# Fitting a minibinder to pseudoazurin, swap by swap

The starting design was a helical minibinder of 73 residues, set against a largely loop-built surface of pseudoazurin, a copper-containing electron carrier from Alphaproteobacteria. Nothing here was measured in a lab: structures and binding effects alike were computed.

Target sequence: MLKRTFITLAAAGLALAMAGEAAAAEHRVQMLNRGDGGTMVFSPAVVRARPGDTIRYVPTDPGHNAETIAGMLPAGVQVTRGAMGREYVLRVTQPGVYGVKCAPHYSMGMVGLVIVGDGSANRAAAQTVAGRAPNLARRRFTEYFAR

Starting binder: DARELARQLERGPYGREFRRFLRDARRMARIPGDEFDLEKLLEYFDSPEQFLEYMESFEEAYLEYRRRNPEEF

Modelled complex:
Amino acid sequence: MLKRTFITLAAAGLALAMAGEAAAAEHRVQMLNRGDGGTMVFSPAVVRARPGDTIRYVPTDPGHNAETIAGMLPAGVQVTRGAMGREYVLRVTQPGVYGVKCAPHYSMGMVGLVIVGDGSANRAAAQTVAGRAPNLARRRFTEYFAR
Amino acid sequence: DARELARQLERGPYGREFRRFLRDARRMARIPGDEFDLEKLLEYFDSPEQFLEYMESFEEAYLEYRRRNPEEF
Repeated sequence: MLKRTFITLAAAGLALAMAGEAAAAEHRVQMLNRGDGGTMVFSPAVVRARPGDTIRYVPTDPGHNAETIAGMLPAGVQVTRGAMGREYVLRVTQPGVYGVKCAPHYSMGMVGLVIVGDGSANRAAAQTVAGRAPNLARRRFTEYFAR
Repeated sequence: DARELARQLERGPYGREFRRFLRDARRMARIPGDEFDLEKLLEYFDSPEQFLEYMESFEEAYLEYRRRNPEEF
């Protein structure tokens, strides 16, 4: 009985550990000249992800980049920048809010959010930076944070 | 490299389009919360041809923004 109980507990523990380490997901985001939200949009504009996931920004329409926004990142996460017309891959290892823009179209409101976990770690700080964004980007961020 | 690209745009066959872009981009920068920095912008482009494509997409988006927000202009 004791050996069977330990084997059962060990098997259950291993199964829980394996379940807790489910494979990281990839989320695809289109970079578009025109989408459901108007001109110069990421689609989807808001991505909900888990720590360890990747977000792939696809140049569906050329003439865009994707990059993270200084001050709209979890602590210790560095800004990274994708080249114009290229795929940009963002791996999100830290929970929190990741702000993303197309730099040349930032004034045109080409922005998005990646919410990793519940997003609470840096949400207030990210909202402060979003409040300083160019007018259309600021309005879009306000709507995206409300989702 | 941004300075050389700016000279190529100013002196090249697309000079009129570039001047129109600068006017329109500066007008956008007068909207609160926006800042236009040409040199920083040009760092994203490798050639006049790539920037021309951007200017065309910018104009389309700018005209739509103006239509939707006439009170800001």

The binder's Leu41, Tyr44, Phe45 and Tyr54 gathered around the target's Pro104. Along binder helix 4, Phe58, Ala61 and Tyr62 lay against the target's Met108, while Glu60 and Glu64 paired with its Arg34. The binder's Ile31, Asp34, Tyr65, Asn69 and Glu72 met the target's stretch from Pro134 to Arg139. Each mutant was built on the running best and compared with it.

## p.Tyr54Phe

The p.Tyr54Phe mutant ranked far lower. In helix 4, Tyr54 had rested on the target's Pro104 and His105 and hydrogen-bonded to the Pro104 backbone. With phenylalanine, no reliable binding pose emerged. Since only the hydroxyl was removed, that hydrogen bond probably helped anchor the binder.

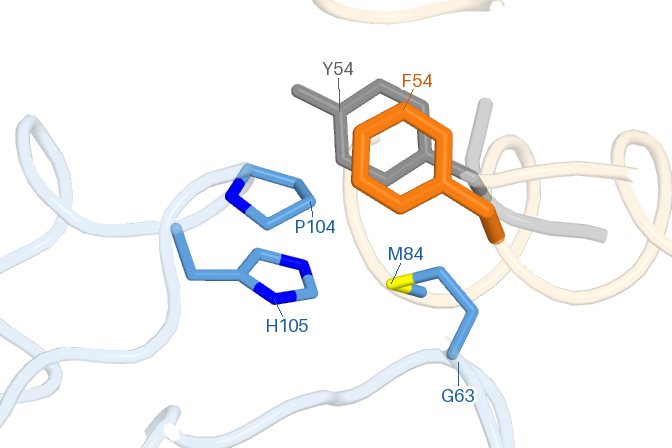
The p.Tyr54Phe swap, with the old side chain in gray, the new one in orange and the target's Gly63, Met84, Pro104 and His105 in blue. Each close-up shows one of several predicted models, with close polar atoms joined by dashes; some don't hold up in repeat predictions, and the text doesn't count them.

## p.Tyr44Ala

With p.Tyr44Ala, predicted binding was sharply reduced. Tyr44, in helix 3, had spread across the target's Asn65, Glu67, Met84, Ala103 and Pro104, with a hydrogen bond to Glu67. Alanine's methyl group could offer neither that surface nor that bond, and the binder's placement became uncertain.

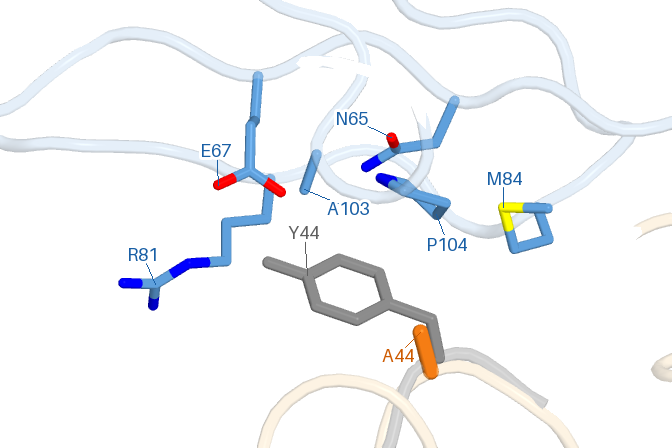
The p.Tyr44Ala mutant laid onto the earlier pose, near target residues including Glu67, Met84 and Pro104.

## p.Glu17Leu

The calculation disfavored p.Glu17Leu. Neither residue at this helix 2 position made lasting contact with the target. Elsewhere, the binder's Glu60 lost its salt bridge to Arg34 and its Tyr62 left Met108, but the contacts did not reveal how the swap caused this.

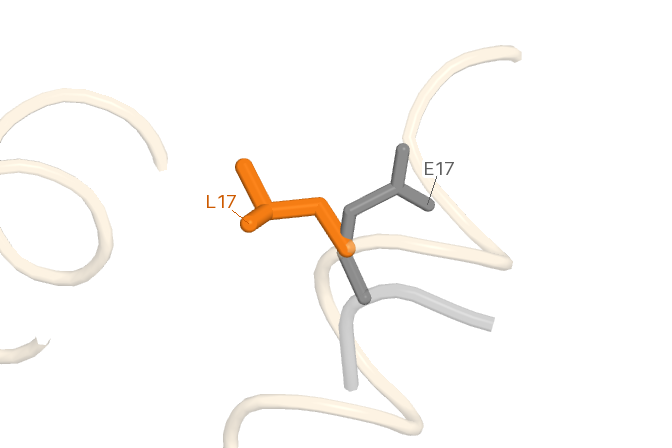
The p.Glu17Leu swap, with no target residue close enough to draw.

## p.Phe45Val

The p.Phe45Val swap was predicted to be very harmful. From the loop after helix 3, Phe45 had reached the target's Met84 and Pro104. The valine mutant could not be placed with confidence. Valine is also hydrophobic, so the missing ingredient was likely the ring's reach and broad face.

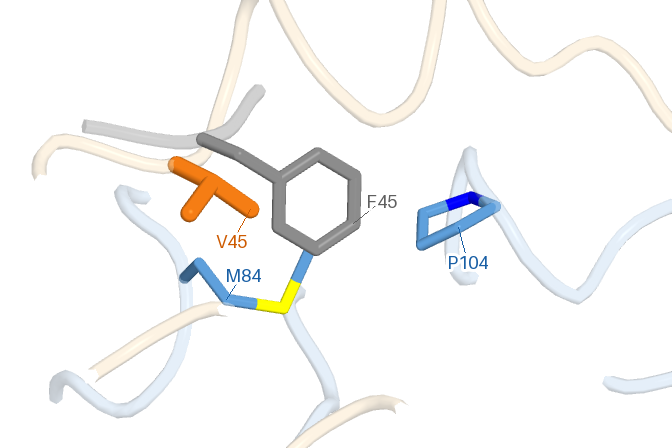
The p.Phe45Val swap beside the target's Met84 and Pro104.

## p.Tyr65Pro

The modelled interface deteriorated with p.Tyr65Pro. Tyr65 had hydrogen-bonded to the target's Asn135 and leaned on Leu136, whereas proline held neither. The pose shifted, and although Tyr54 gained the target's Met108, the binder's Met28, Ile31 and Glu64 lost contacts. Losing the ring may have mattered, as may straining helix 4 with a residue that lacks a backbone NH.

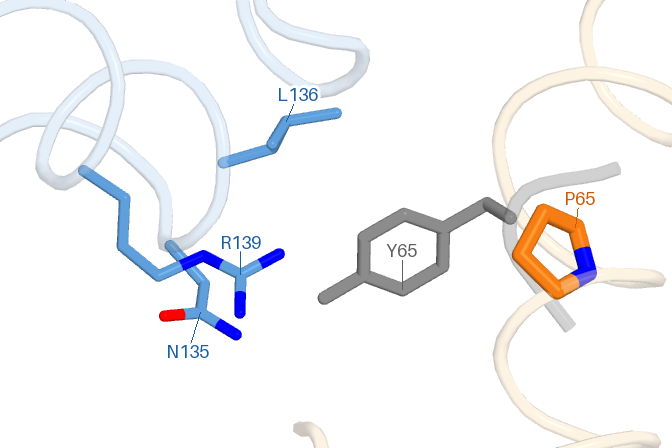
The p.Tyr65Pro swap with the target's Asn135, Leu136 and Arg139.

## p.Gly33Ala

The calculation strongly disfavored p.Gly33Ala. Gly33, in the loop after helix 2, had only grazed the target's Arg132, Ala133 and Pro134, yet alanine left no dependable pose. Such light contact hardly explained the result. Perhaps the loop needed backbone angles that suit glycine, or had no room for a methyl group.

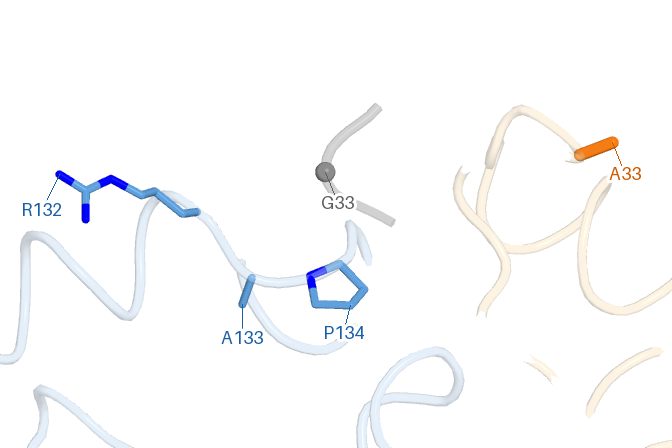
The p.Gly33Ala mutant laid onto the earlier pose, beside the target's Arg132, Ala133 and Pro134.

## p.Asp34Ala + p.Glu43Asp + p.Glu56Arg

Together, p.Asp34Ala + p.Glu43Asp + p.Glu56Arg improved predicted binding, and this mutant became the running best. In the loop, Asp34 had touched the target's Ser107 and Pro134, and alanine kept only Pro134. In helix 3, Asp43 made a backbone hydrogen bond to the target's Arg81, where Glu43 had made no lasting contact. Position 56, in helix 4, stayed off the interface.

The binder's Tyr44 also gained Arg81 and its Glu53 gained Pro62, while its Tyr62 left Met108 and its Glu64 lost the Arg34 salt bridge. Alanine may suit a nonpolar proline ring better than a carboxylate does, but no swap was tested alone, so none could take the credit.

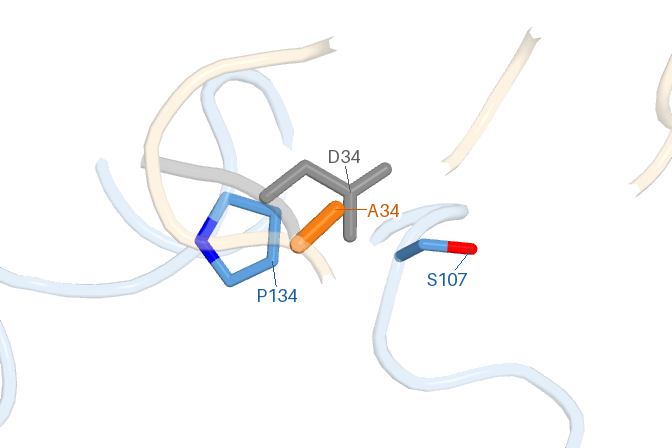
The p.Asp34Ala swap beside the target's Ser107 and Pro134.

## p.Tyr54Ser

The p.Tyr54Ser mutant ranked lower. Serine gave up tyrosine's hold on the target's Pro104, instead hydrogen-bonding to the Gly63 backbone and, through its own backbone, to His105. Other contacts rearranged, with gains along helix 4 and losses at the binder's Ala34 and Asp43. Read alongside the phenylalanine mutant, this suggested that the site wanted a hydroxyl held out on a ring, since neither part sufficed alone.

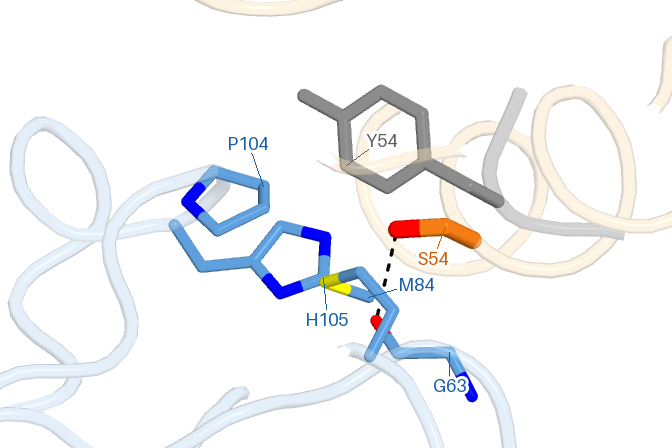
The p.Tyr54Ser swap among the target's Gly63, Met84, Pro104 and His105.

## p.Tyr44Trp

Predicted binding fell steeply with p.Tyr44Trp. Tyr44 had been nestled against the target's Asn65, Glu67, Arg81, Met84 and Ala103, and tryptophan yielded no convincing pose. Its larger ring presumably fitted poorly, and its NH may have been badly placed to replace the hydroxyl's bond to Glu67.

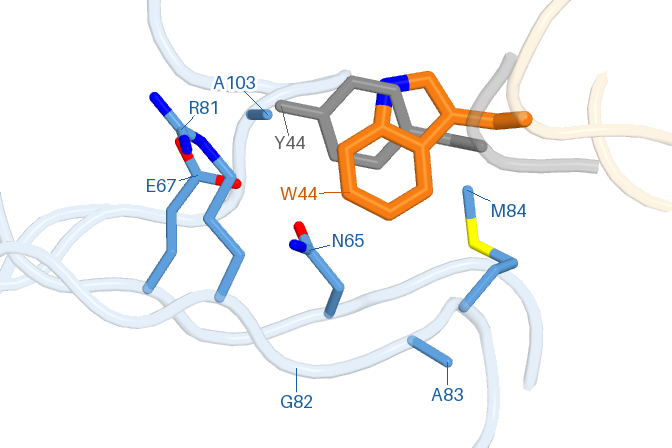
The p.Tyr44Trp swap near target residues including Asn65, Glu67, Arg81 and Met84.

## p.Ala61Pro

The p.Ala61Pro swap was predicted to be harmless, ranking about level with the running best, and was not kept. Proline retained alanine's contacts with the target's Met40 and Met108 and added Thr39. The binder's Glu64 traded Thr39 for an Arg34 salt bridge, its Tyr65 bonded to Asn135, and its Glu72 lost the bridge to Arg139. A compact nonpolar residue seemed to suit the two methionines, even one usually awkward in a helix.

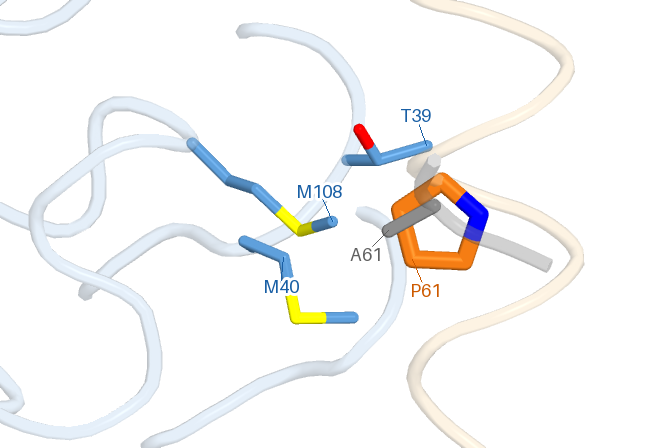
The p.Ala61Pro swap with the target's Thr39, Met40 and Met108.

## p.Glu72Lys

Reversing a charge with p.Glu72Lys reduced predicted binding. Near the binder's C-terminus, Glu72 had hydrogen-bonded to the target's Asn135 and formed a salt bridge with Arg139. Lysine merely brushed Asn135, and the binder's Asp43 also lost its bond to Arg81. A positive side chain was probably a poor neighbor for Arg139.

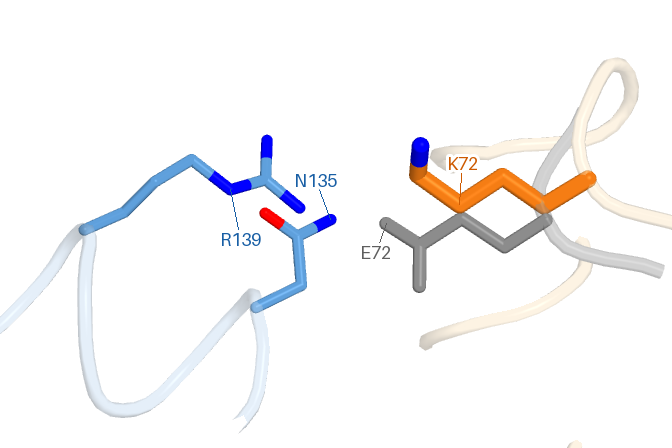
The p.Glu72Lys swap beside the target's Asn135 and Arg139.

## p.Gln50Pro

The p.Gln50Pro swap was predicted to be harmful. From helix 4, Gln50 had hydrogen-bonded to the backbone of the target's Met84, while proline made no lasting contact. Its side chain has no polar group to offer, so the lost bond was a plausible cause, though a backbone effect was also possible.

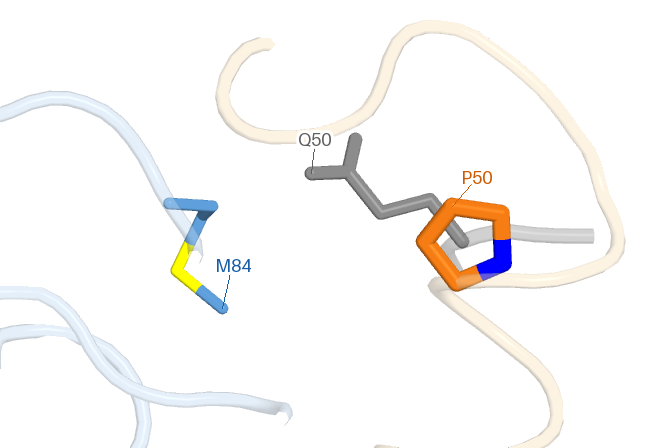
The p.Gln50Pro swap near the target's Met84.

## p.Phe58Tyr

The calculation favored p.Phe58Tyr, which joined the running best. Both rings lay against the target's Met108, a natural pairing of an aromatic face with a flexible, sulfur-containing side chain. The added hydroxyl made no identified hydrogen bond, so the contacts left the gain unexplained.

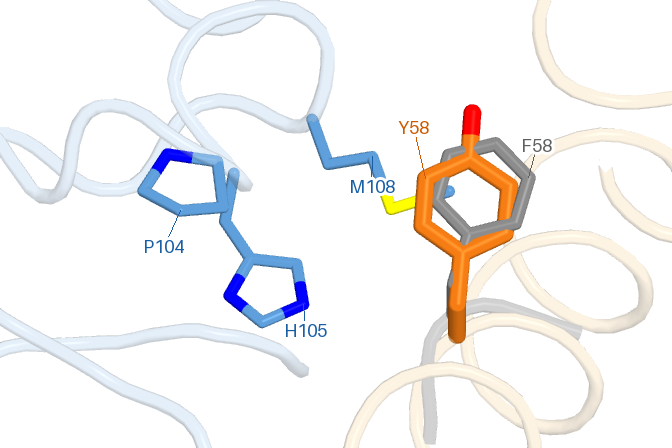
The p.Phe58Tyr swap with the target's Pro104, His105 and Met108.

## p.Glu72His

The p.Glu72His mutant ranked lower. Histidine still touched the target's Asn135 but lost both the hydrogen bond to it and the salt bridge to Arg139. A new bridge from the binder's Glu60 to Arg34 did not compensate. As with lysine, the missing carboxylate was the likely problem.

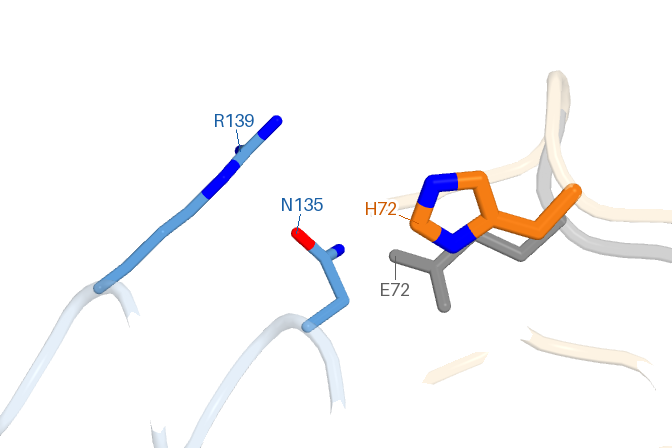
The p.Glu72His swap beside the target's Asn135 and Arg139.

## p.Pro32Gln

The modelled interface improved with p.Pro32Gln, and the swap was carried forward. At the end of helix 2, Pro32 had only skimmed the target's Ala133, Pro134 and Asn135. Gln32 made a backbone-to-backbone hydrogen bond with Asn135 and also bonded to the Leu136 backbone. Glutamine brings a backbone NH and a side-chain amide, both absent from proline, which probably let it engage this exposed main chain.

The binder's Ile31 gained a backbone bond to Asn135 too, and its Phe45 regained Pro104. These gains apparently outweighed losses at binder residues Met28, Asn69 and Glu72.

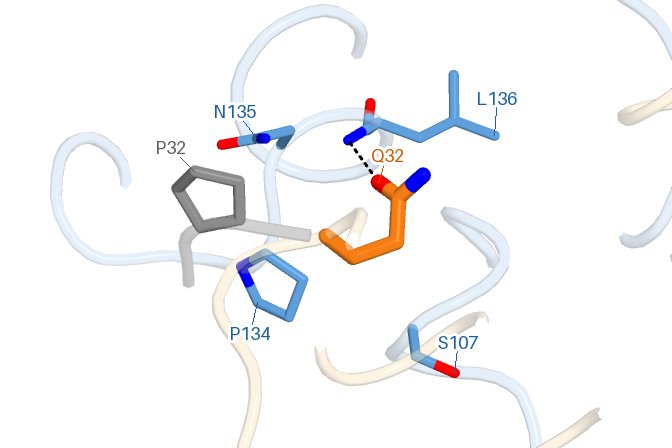
The p.Pro32Gln swap, with the old binder laid onto the new pose, beside the target's Ser107, Pro134, Asn135 and Leu136.

## p.Tyr44Ala on the updated binder

Repeated on the running best, p.Tyr44Ala ranked far lower. Tyrosine's broad footprint and its bond to the target's Glu67 shrank to a faint touch on Met84, and the neighboring Phe45 came away from Pro104. Improvements elsewhere had evidently not made this tyrosine dispensable.

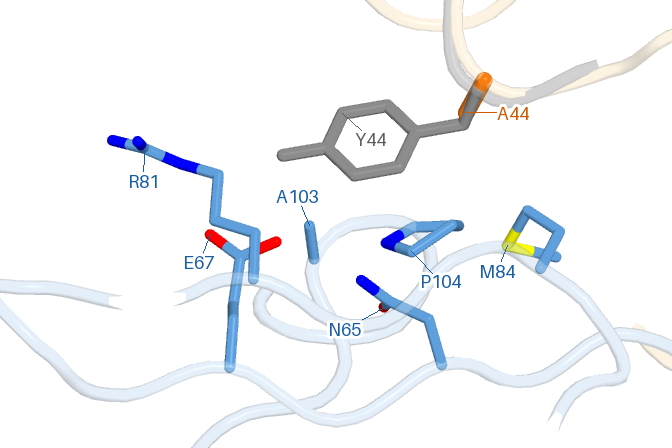
The p.Tyr44Ala swap among the target's Asn65, Glu67, Arg81, Met84, Ala103 and Pro104.

## The overall best

The best design carried p.Pro32Gln + p.Asp34Ala + p.Glu43Asp + p.Glu56Arg + p.Phe58Tyr. It ranked far higher than the start, and its interface was predicted with confidence.

Final binder: DARELARQLERGPYGREFRRFLRDARRMARIQGAEFDLEKLLDYFDSPEQFLEYMRSYEEAYLEYRRRNPEEF

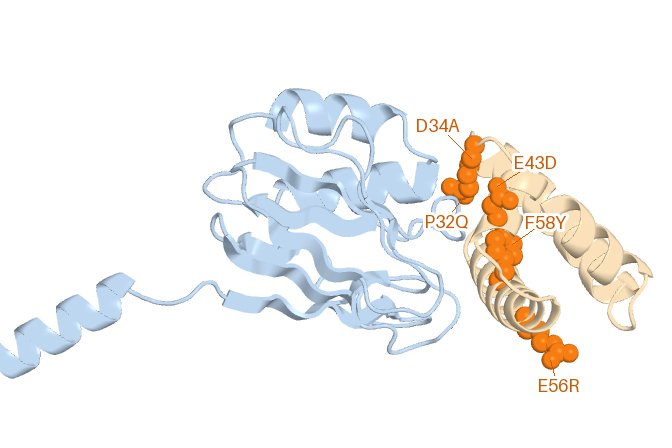
The final complex, with the target in pale blue, the binder in pale orange and the side chains that differ from the start as orange spheres.

## What this target wants

Above all, the predictions favored an aromatic cluster around the target's Pro104: tyrosine at binder position 44 bonding to Glu67, phenylalanine at 45 covering Met84, and tyrosine at 54 bonding to the Pro104 backbone. Every replacement tried there was disfavored, even close chemical relatives.

Against the target's Met108, the calculation preferred tyrosine to phenylalanine at binder position 58 and accepted a compact nonpolar residue at 61. Along the target's Pro134 to Arg139, it favored glutamine at 32, glycine at 33 and tyrosine at 65. Glutamate at 72 beat lysine and histidine, although it was no longer a steady contact in the final pose. The swaps at 34, 43 and 56 were supported only as a set.

The predictions argued against proline at binder positions 32, 50 and 65, leucine at 17, alanine in place of the loop glycine, and trimming or enlarging the rings that surround the target's Pro104.